# Mutations in a helical minibinder against sporulation protein YabP

The binder covers a surface of strands and loops on the Eubacteriales sporulation protein YabP, where a hydrophobic patch is bordered by charged side chains.

Target sequence: MFGFIKRLTKPRNENSLRFKQEMADRMNGKHIKYVTERENDSDIVIGHDGCIAVRNGELILLSDGVVKFRVNVADMTASELMSLEGVILSGPDLENGSIYRTVIAYYKYYR

Starting binder, 76 residues: NESSQEKLVERAIRILRKEGGEEGKKAAKLLKELFDSGDPFQKIQLEFAAKEFLGKPKYRKLIMKRFIKWTKRKAQ

Nothing here is measured in an assay; all structures and effects on binding are model predictions. Each mutant alters the parent, meaning the best binder so far, which is replaced only when a mutant improves on it.

## Glutamine 45 to methionine, phenylalanine 48 to glutamine

In binder helix 3, Gln45 hydrogen-bonds to target Ser79, and Phe48 rests against target Leu81, Ile88 and Ile104. The pair is predicted to diminish binding. Met45 trades its hydrogen bond for contact with Ile88, while Gln48 leaves Leu81 and bonds to target Arg38 and Tyr106, apparently too little compensation.

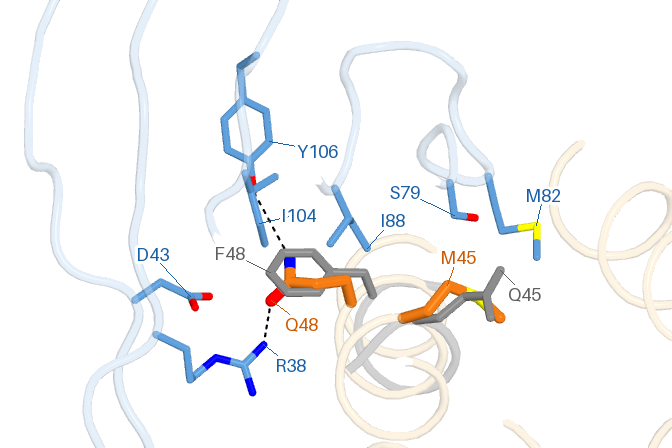
Glutamine 45 to methionine and phenylalanine 48 to glutamine (old gray, new orange), with target Arg38, Ser79, Ile88 and Tyr106 (blue). Only one of the repeated predictions is pictured each time, with dashes for its possible hydrogen bonds; the text goes by what most predictions agree on, which may be fewer bonds.

## Phenylalanine 41 to leucine, alanine 49 to leucine

Binder Phe41 covers target Thr77, Ala78, Ser79, Ile88 and Ser90, while Ala49 meets target Met82. Predicted binding diminishes sharply, and the mutant cannot be placed reliably. Leucine may be too small to replace the ring, or too bulky to replace alanine.

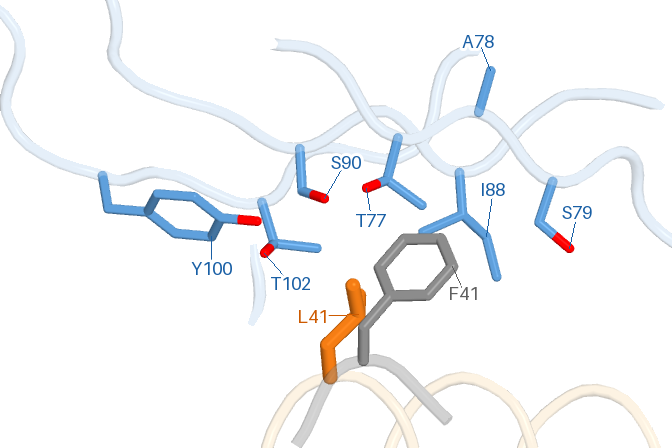
Phenylalanine 41 to leucine, with target Thr77, Ser79 and Ile88.

## Isoleucine 44 to lysine, glutamate 47 to aspartate, tyrosine 59 to methionine, lysine 74 to tyrosine

Binder Ile44 contacts target Ile88, Tyr59 grazes target Glu85, and Glu47 and Lys74 form salt bridges with target Arg38 and Glu14, respectively. These mutations are predicted to diminish binding greatly. No dependable pose emerges; weakened salt bridges or a charge beside Ile88 could be responsible.

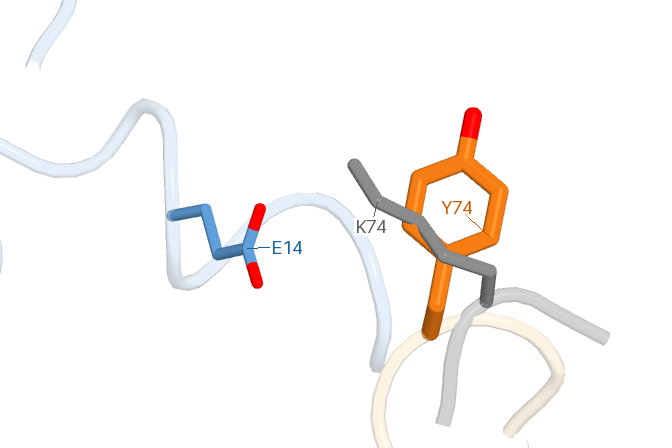
Lysine 74 to tyrosine, with target Glu14.

## Isoleucine 44 to valine, glutamate 47 to lysine

On helix 3, Ile44 lies against target Ile88 and Glu47 pairs with target Arg38. The model predicts diminished binding. Val44 keeps its contact, but Lys47 puts a positive charge beside Arg38, so repulsion in place of attraction is the likelier cause.

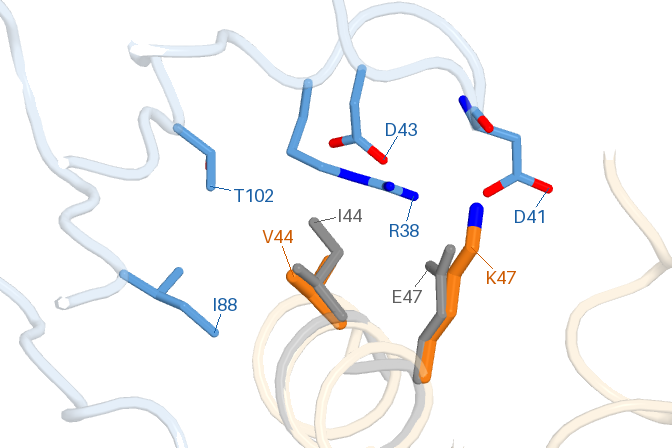
Isoleucine 44 to valine and glutamate 47 to lysine, with target Arg38 and Ile88.

## Phenylalanine 48 to asparagine, glutamate 52 to lysine, arginine 66 to glutamine, glutamine 76 to serine

Binder Phe48 covers the hydrophobic patch, Glu52 hydrogen-bonds to target Met82 and Ser83, and Arg66 bonds to the Met82 backbone; Gln76 has no stable partner. Binding is predicted to diminish severely. The pose is uncertain, plausibly because nonpolar packing and loop hydrogen bonds are disturbed together.

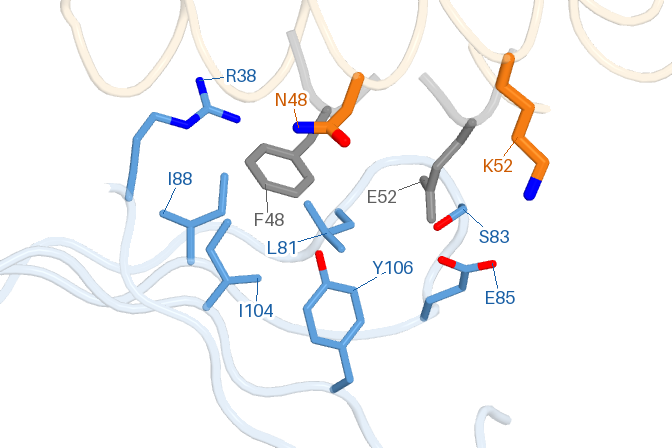
Phenylalanine 48 to asparagine and glutamate 52 to lysine, with target Leu81, Ser83 and Ile88.

## Glutamine 45 to isoleucine, alanine 49 to methionine, arginine 66 to methionine, arginine 73 to asparagine

Binder Gln45 bonds to target Ser79, Ala49 and Arg66 touch target Met82, and Arg73 makes no lasting contact. Together the mutations greatly diminish predicted binding, leaving the placement unresolved. Nonpolar side chains at 45 and 66 cannot supply the former hydrogen bonds, which may contribute.

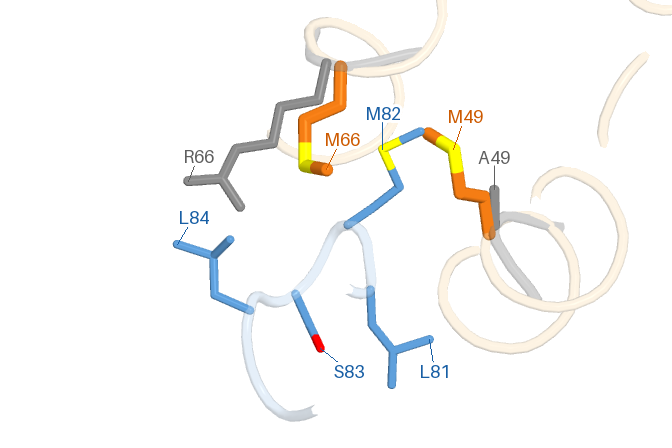
Alanine 49 to methionine and arginine 66 to methionine, with target Met82 and Leu84.

## Serine 4 to lysine, glutamine 5 to asparagine, isoleucine 44 to threonine, threonine 71 to valine

Ser4, in binder helix 1, brushes target Asp41, and Ile44 touches target Ile88; Gln5 and Thr71 lack steady contacts. This combination is predicted to boost binding and becomes the parent. Lys4 lies against Asp41 and bonds to it through its own backbone, Thr44 retains Ile88, and binder Gln45 gains a bond to target Glu14. Two like-charge approaches to target Arg38 and Asp43 also disappear. Any of these changes may help, and no single mutation can be credited.

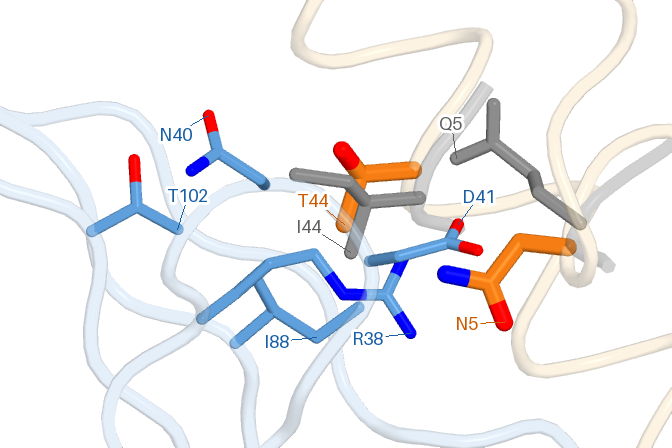
Glutamine 5 to asparagine and isoleucine 44 to threonine, with target Arg38, Asp41 and Ile88.

## Asparagine 5 to leucine, glutamine 45 to alanine

Binder Asn5 skims target Arg38 and Asp41, while Gln45 bonds to target Glu14 and Ser79. Modelled binding diminishes. Ala45 loses both bonds, and the binder's Lys4 bond to Asp41 and Lys51 salt bridge to target Asp43 also vanish, suggesting a loosened polar network.

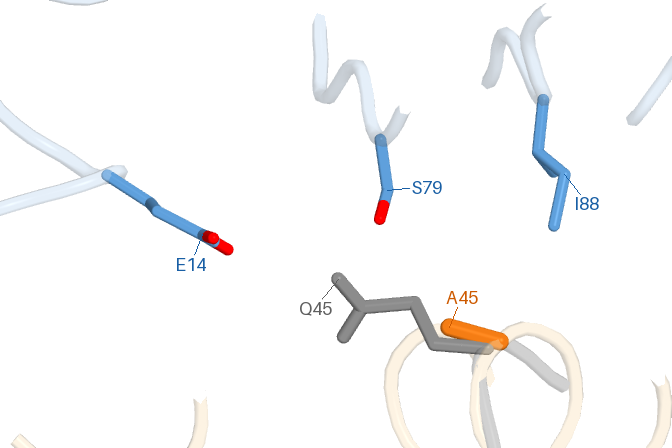
Glutamine 45 to alanine, with target Glu14, Ser79 and Ile88.

## Serine 3 to threonine, phenylalanine 48 to alanine

Binder Ser3 just reaches target Asp41, whereas Phe48 sits among target Arg38, Leu81, Ile88 and Ile104. The two mutations are predicted to diminish binding strongly. Thr3 makes only glancing contacts, and Ala48 hardly reaches Leu81 and Ile88. A methyl group probably leaves the patch underfilled.

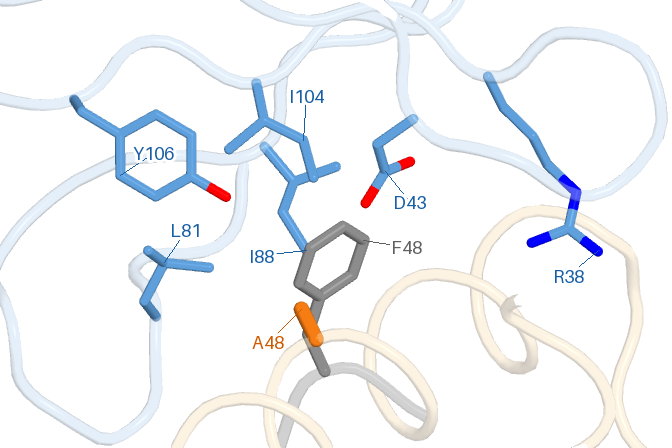
Phenylalanine 48 to alanine, with target Leu81, Ile88 and Ile104.

## Glutamate 47 to alanine, phenylalanine 67 to tyrosine

Binder Glu47 pairs with target Arg38, and Phe67 in helix 4 touches target Met82. Computed binding is greatly diminished. Tyr67 keeps its contact and binder residues 3 to 5 gain hydrogen bonds, but Ala47 has no partner. The lost salt bridge is the likely cost, although the added hydroxyl may also matter.

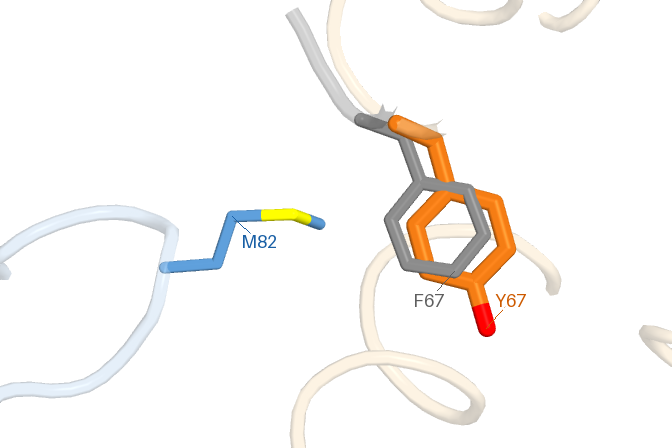
Phenylalanine 67 to tyrosine, with target Met82.

## Glutamate 47 to arginine, alanine 75 to valine

Binder Glu47 offsets the charge of target Arg38, and the Ala75 backbone bonds to target Arg12. The prediction is sharply diminished binding, with no trustworthy pose. Repulsion between arginines at binder 47 and target 38 would fit the earlier lysine mutant.

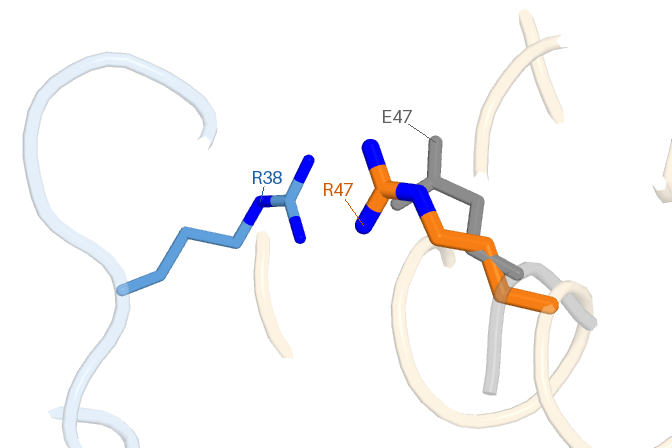
Glutamate 47 to arginine, with target Arg38.

## Glutamine 45 to phenylalanine, glutamate 52 to lysine, tryptophan 70 to phenylalanine, alanine 75 to glycine

Binder Gln45 bonds to target Glu14 and Ser79, Glu52 to target Met82 and Ser83, and Ala75 to target Arg12; Trp70 leans on Met82. This set is expected to diminish binding severely. Its geometry is unsettled. Although lysine might attract nearby target Glu85, it cannot accept hydrogen bonds as glutamate does, one possible cost among several.

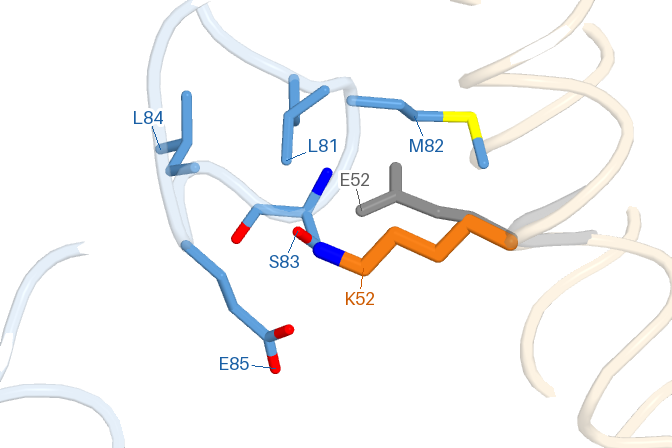
Glutamate 52 to lysine, with target Met82, Ser83 and Glu85.

## Lysine 4 to serine, phenylalanine 41 to alanine, glutamine 45 to alanine, lysine 74 to glutamine

Binder Lys4 holds target Asp41, Phe41 and Gln45 meet the strand at target Ser79, and Lys74 pairs with target Glu14. Predicted binding diminishes steeply. The model finds no convincing arrangement, probably because aromatic packing and several polar contacts are removed at once.

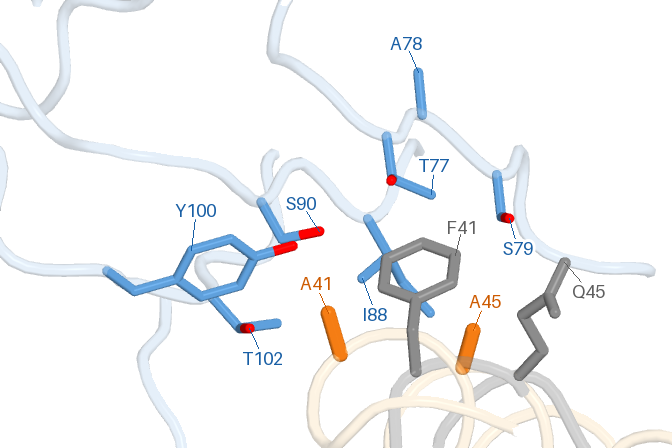
Phenylalanine 41 to alanine and glutamine 45 to alanine, with target Thr77, Ser79 and Ile88.

## Phenylalanine 41 to tyrosine, phenylalanine 48 to aspartate, lysine 51 to tyrosine, arginine 66 to histidine

Both binder phenylalanines touch target Ile88, Lys51 pairs with target Asp43, and Arg66 bonds to the backbone of target Met82. The mutations are predicted to diminish binding greatly. New contacts cannot be assigned, but burying aspartate against the hydrophobic patch would likely be costly.

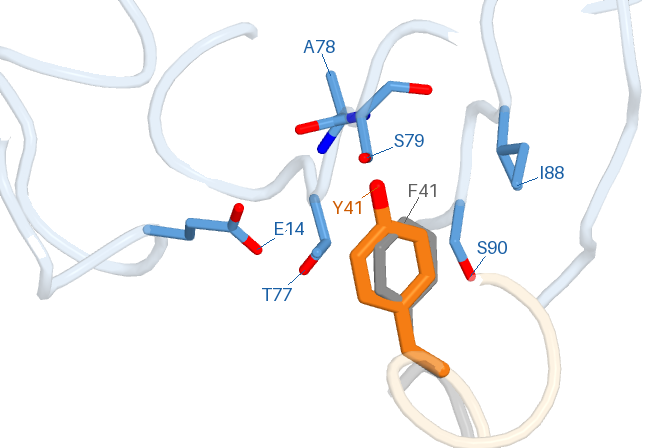
Phenylalanine 41 to tyrosine, with target Thr77, Ile88 and Ser90.

## Glutamate 2 to methionine, serine 3 to threonine

In the binder's N-terminal loop, Glu2 has no regular partner and Ser3 grazes target Asp41. The model predicts a boost in binding, and this mutant becomes the parent. Thr3 now rests on Asp41 and hydrogen-bonds to it, and binder Asn5 adds bonds to the same residue. This polar cluster may explain the gain. Met2 makes no steady contact, though removing a negative charge near an acidic loop could also help.

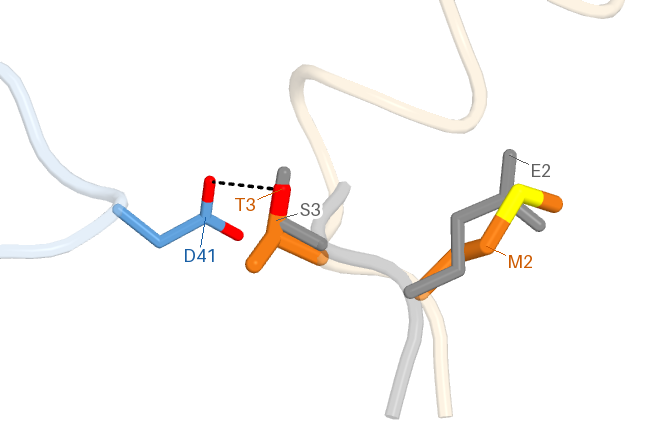
Glutamate 2 to methionine and serine 3 to threonine, with target Asp41.

## Asparagine 1 to serine, lysine 29 to arginine

Neither Asn1, at the binder's tip, nor Lys29, in helix 2, consistently touches the target. Predicted binding is essentially unchanged, and the parent stays. The new residues also lack stable contacts, which probably accounts for the neutral result.

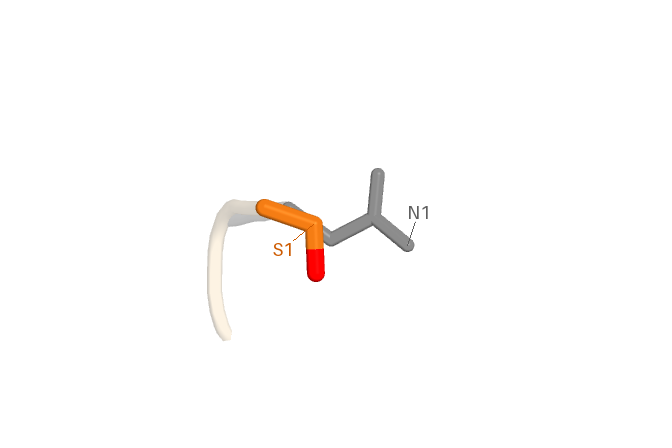
Asparagine 1 to serine, with no target residue near enough to draw.

## Glutamine 45 to asparagine, phenylalanine 67 to aspartate, lysine 72 to glutamine, arginine 73 to alanine

Binder Gln45 bonds to target Ser79, Phe67 touches target Met82, and Arg73 lies against target Lys10 near Arg7; Lys72 has no steady partner. Binding is predicted to diminish sharply, and no clear pose remains. Aspartate beside nonpolar Met82, or the shorter reach of Asn45, may be responsible.

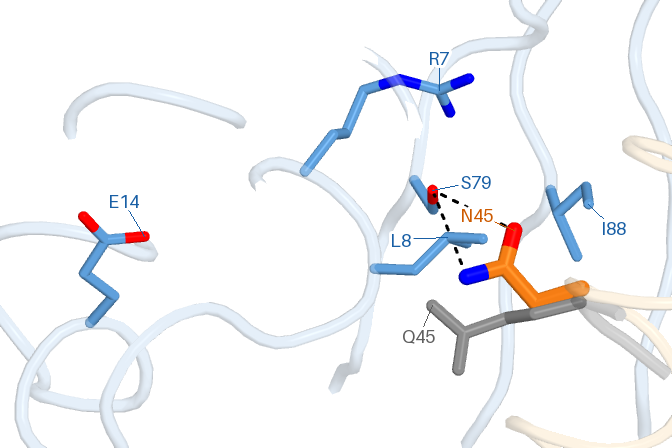
Glutamine 45 to asparagine, with target Glu14, Ser79 and Ile88.

## The resulting design and the target's preferences

The best design carries glutamate 2 to methionine, serine 3 to threonine, serine 4 to lysine, glutamine 5 to asparagine, isoleucine 44 to threonine and threonine 71 to valine. Together they are predicted to boost binding greatly over the start.

Final sequence: NMTKNEKLVERAIRILRKEGGEEGKKAAKLLKELFDSGDPFQKTQLEFAAKEFLGKPKYRKLIMKRFIKWVKRKAQ

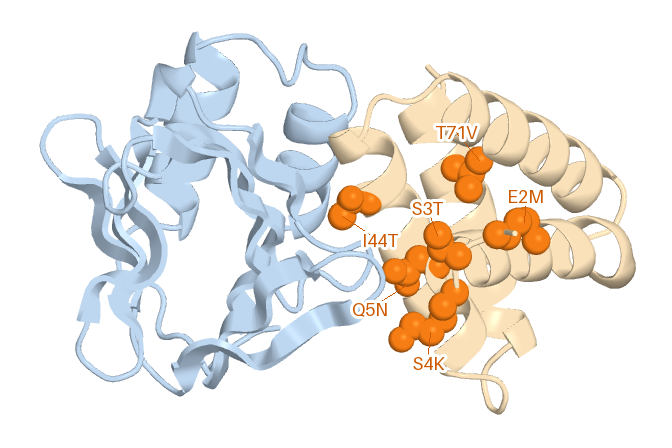
The final complex, with the target pale blue, the binder pale orange and mutated side chains as orange spheres.

The predictions favor phenylalanines at binder positions 41 and 48, covering the strands around target Ile88, with aromatic residues at 67 and 70 against target Met82. Position 44 keeps its contact as isoleucine, valine or threonine. Around this core, they favor binder Gln45 for target Ser79, Glu47 for target Arg38, Glu52 for the target loop at Ser83, and Lys74 for target Glu14. Both improvements add hydrogen bonds from the binder's N-terminal segment to target Asp41.

The changes to avoid appear to be shrinking or charging the aromatic residues, replacing Gln45, making position 47 neutral or positive, and reversing the charge at 52. Because every mutant combines mutations, these preferences for individual positions remain inferences.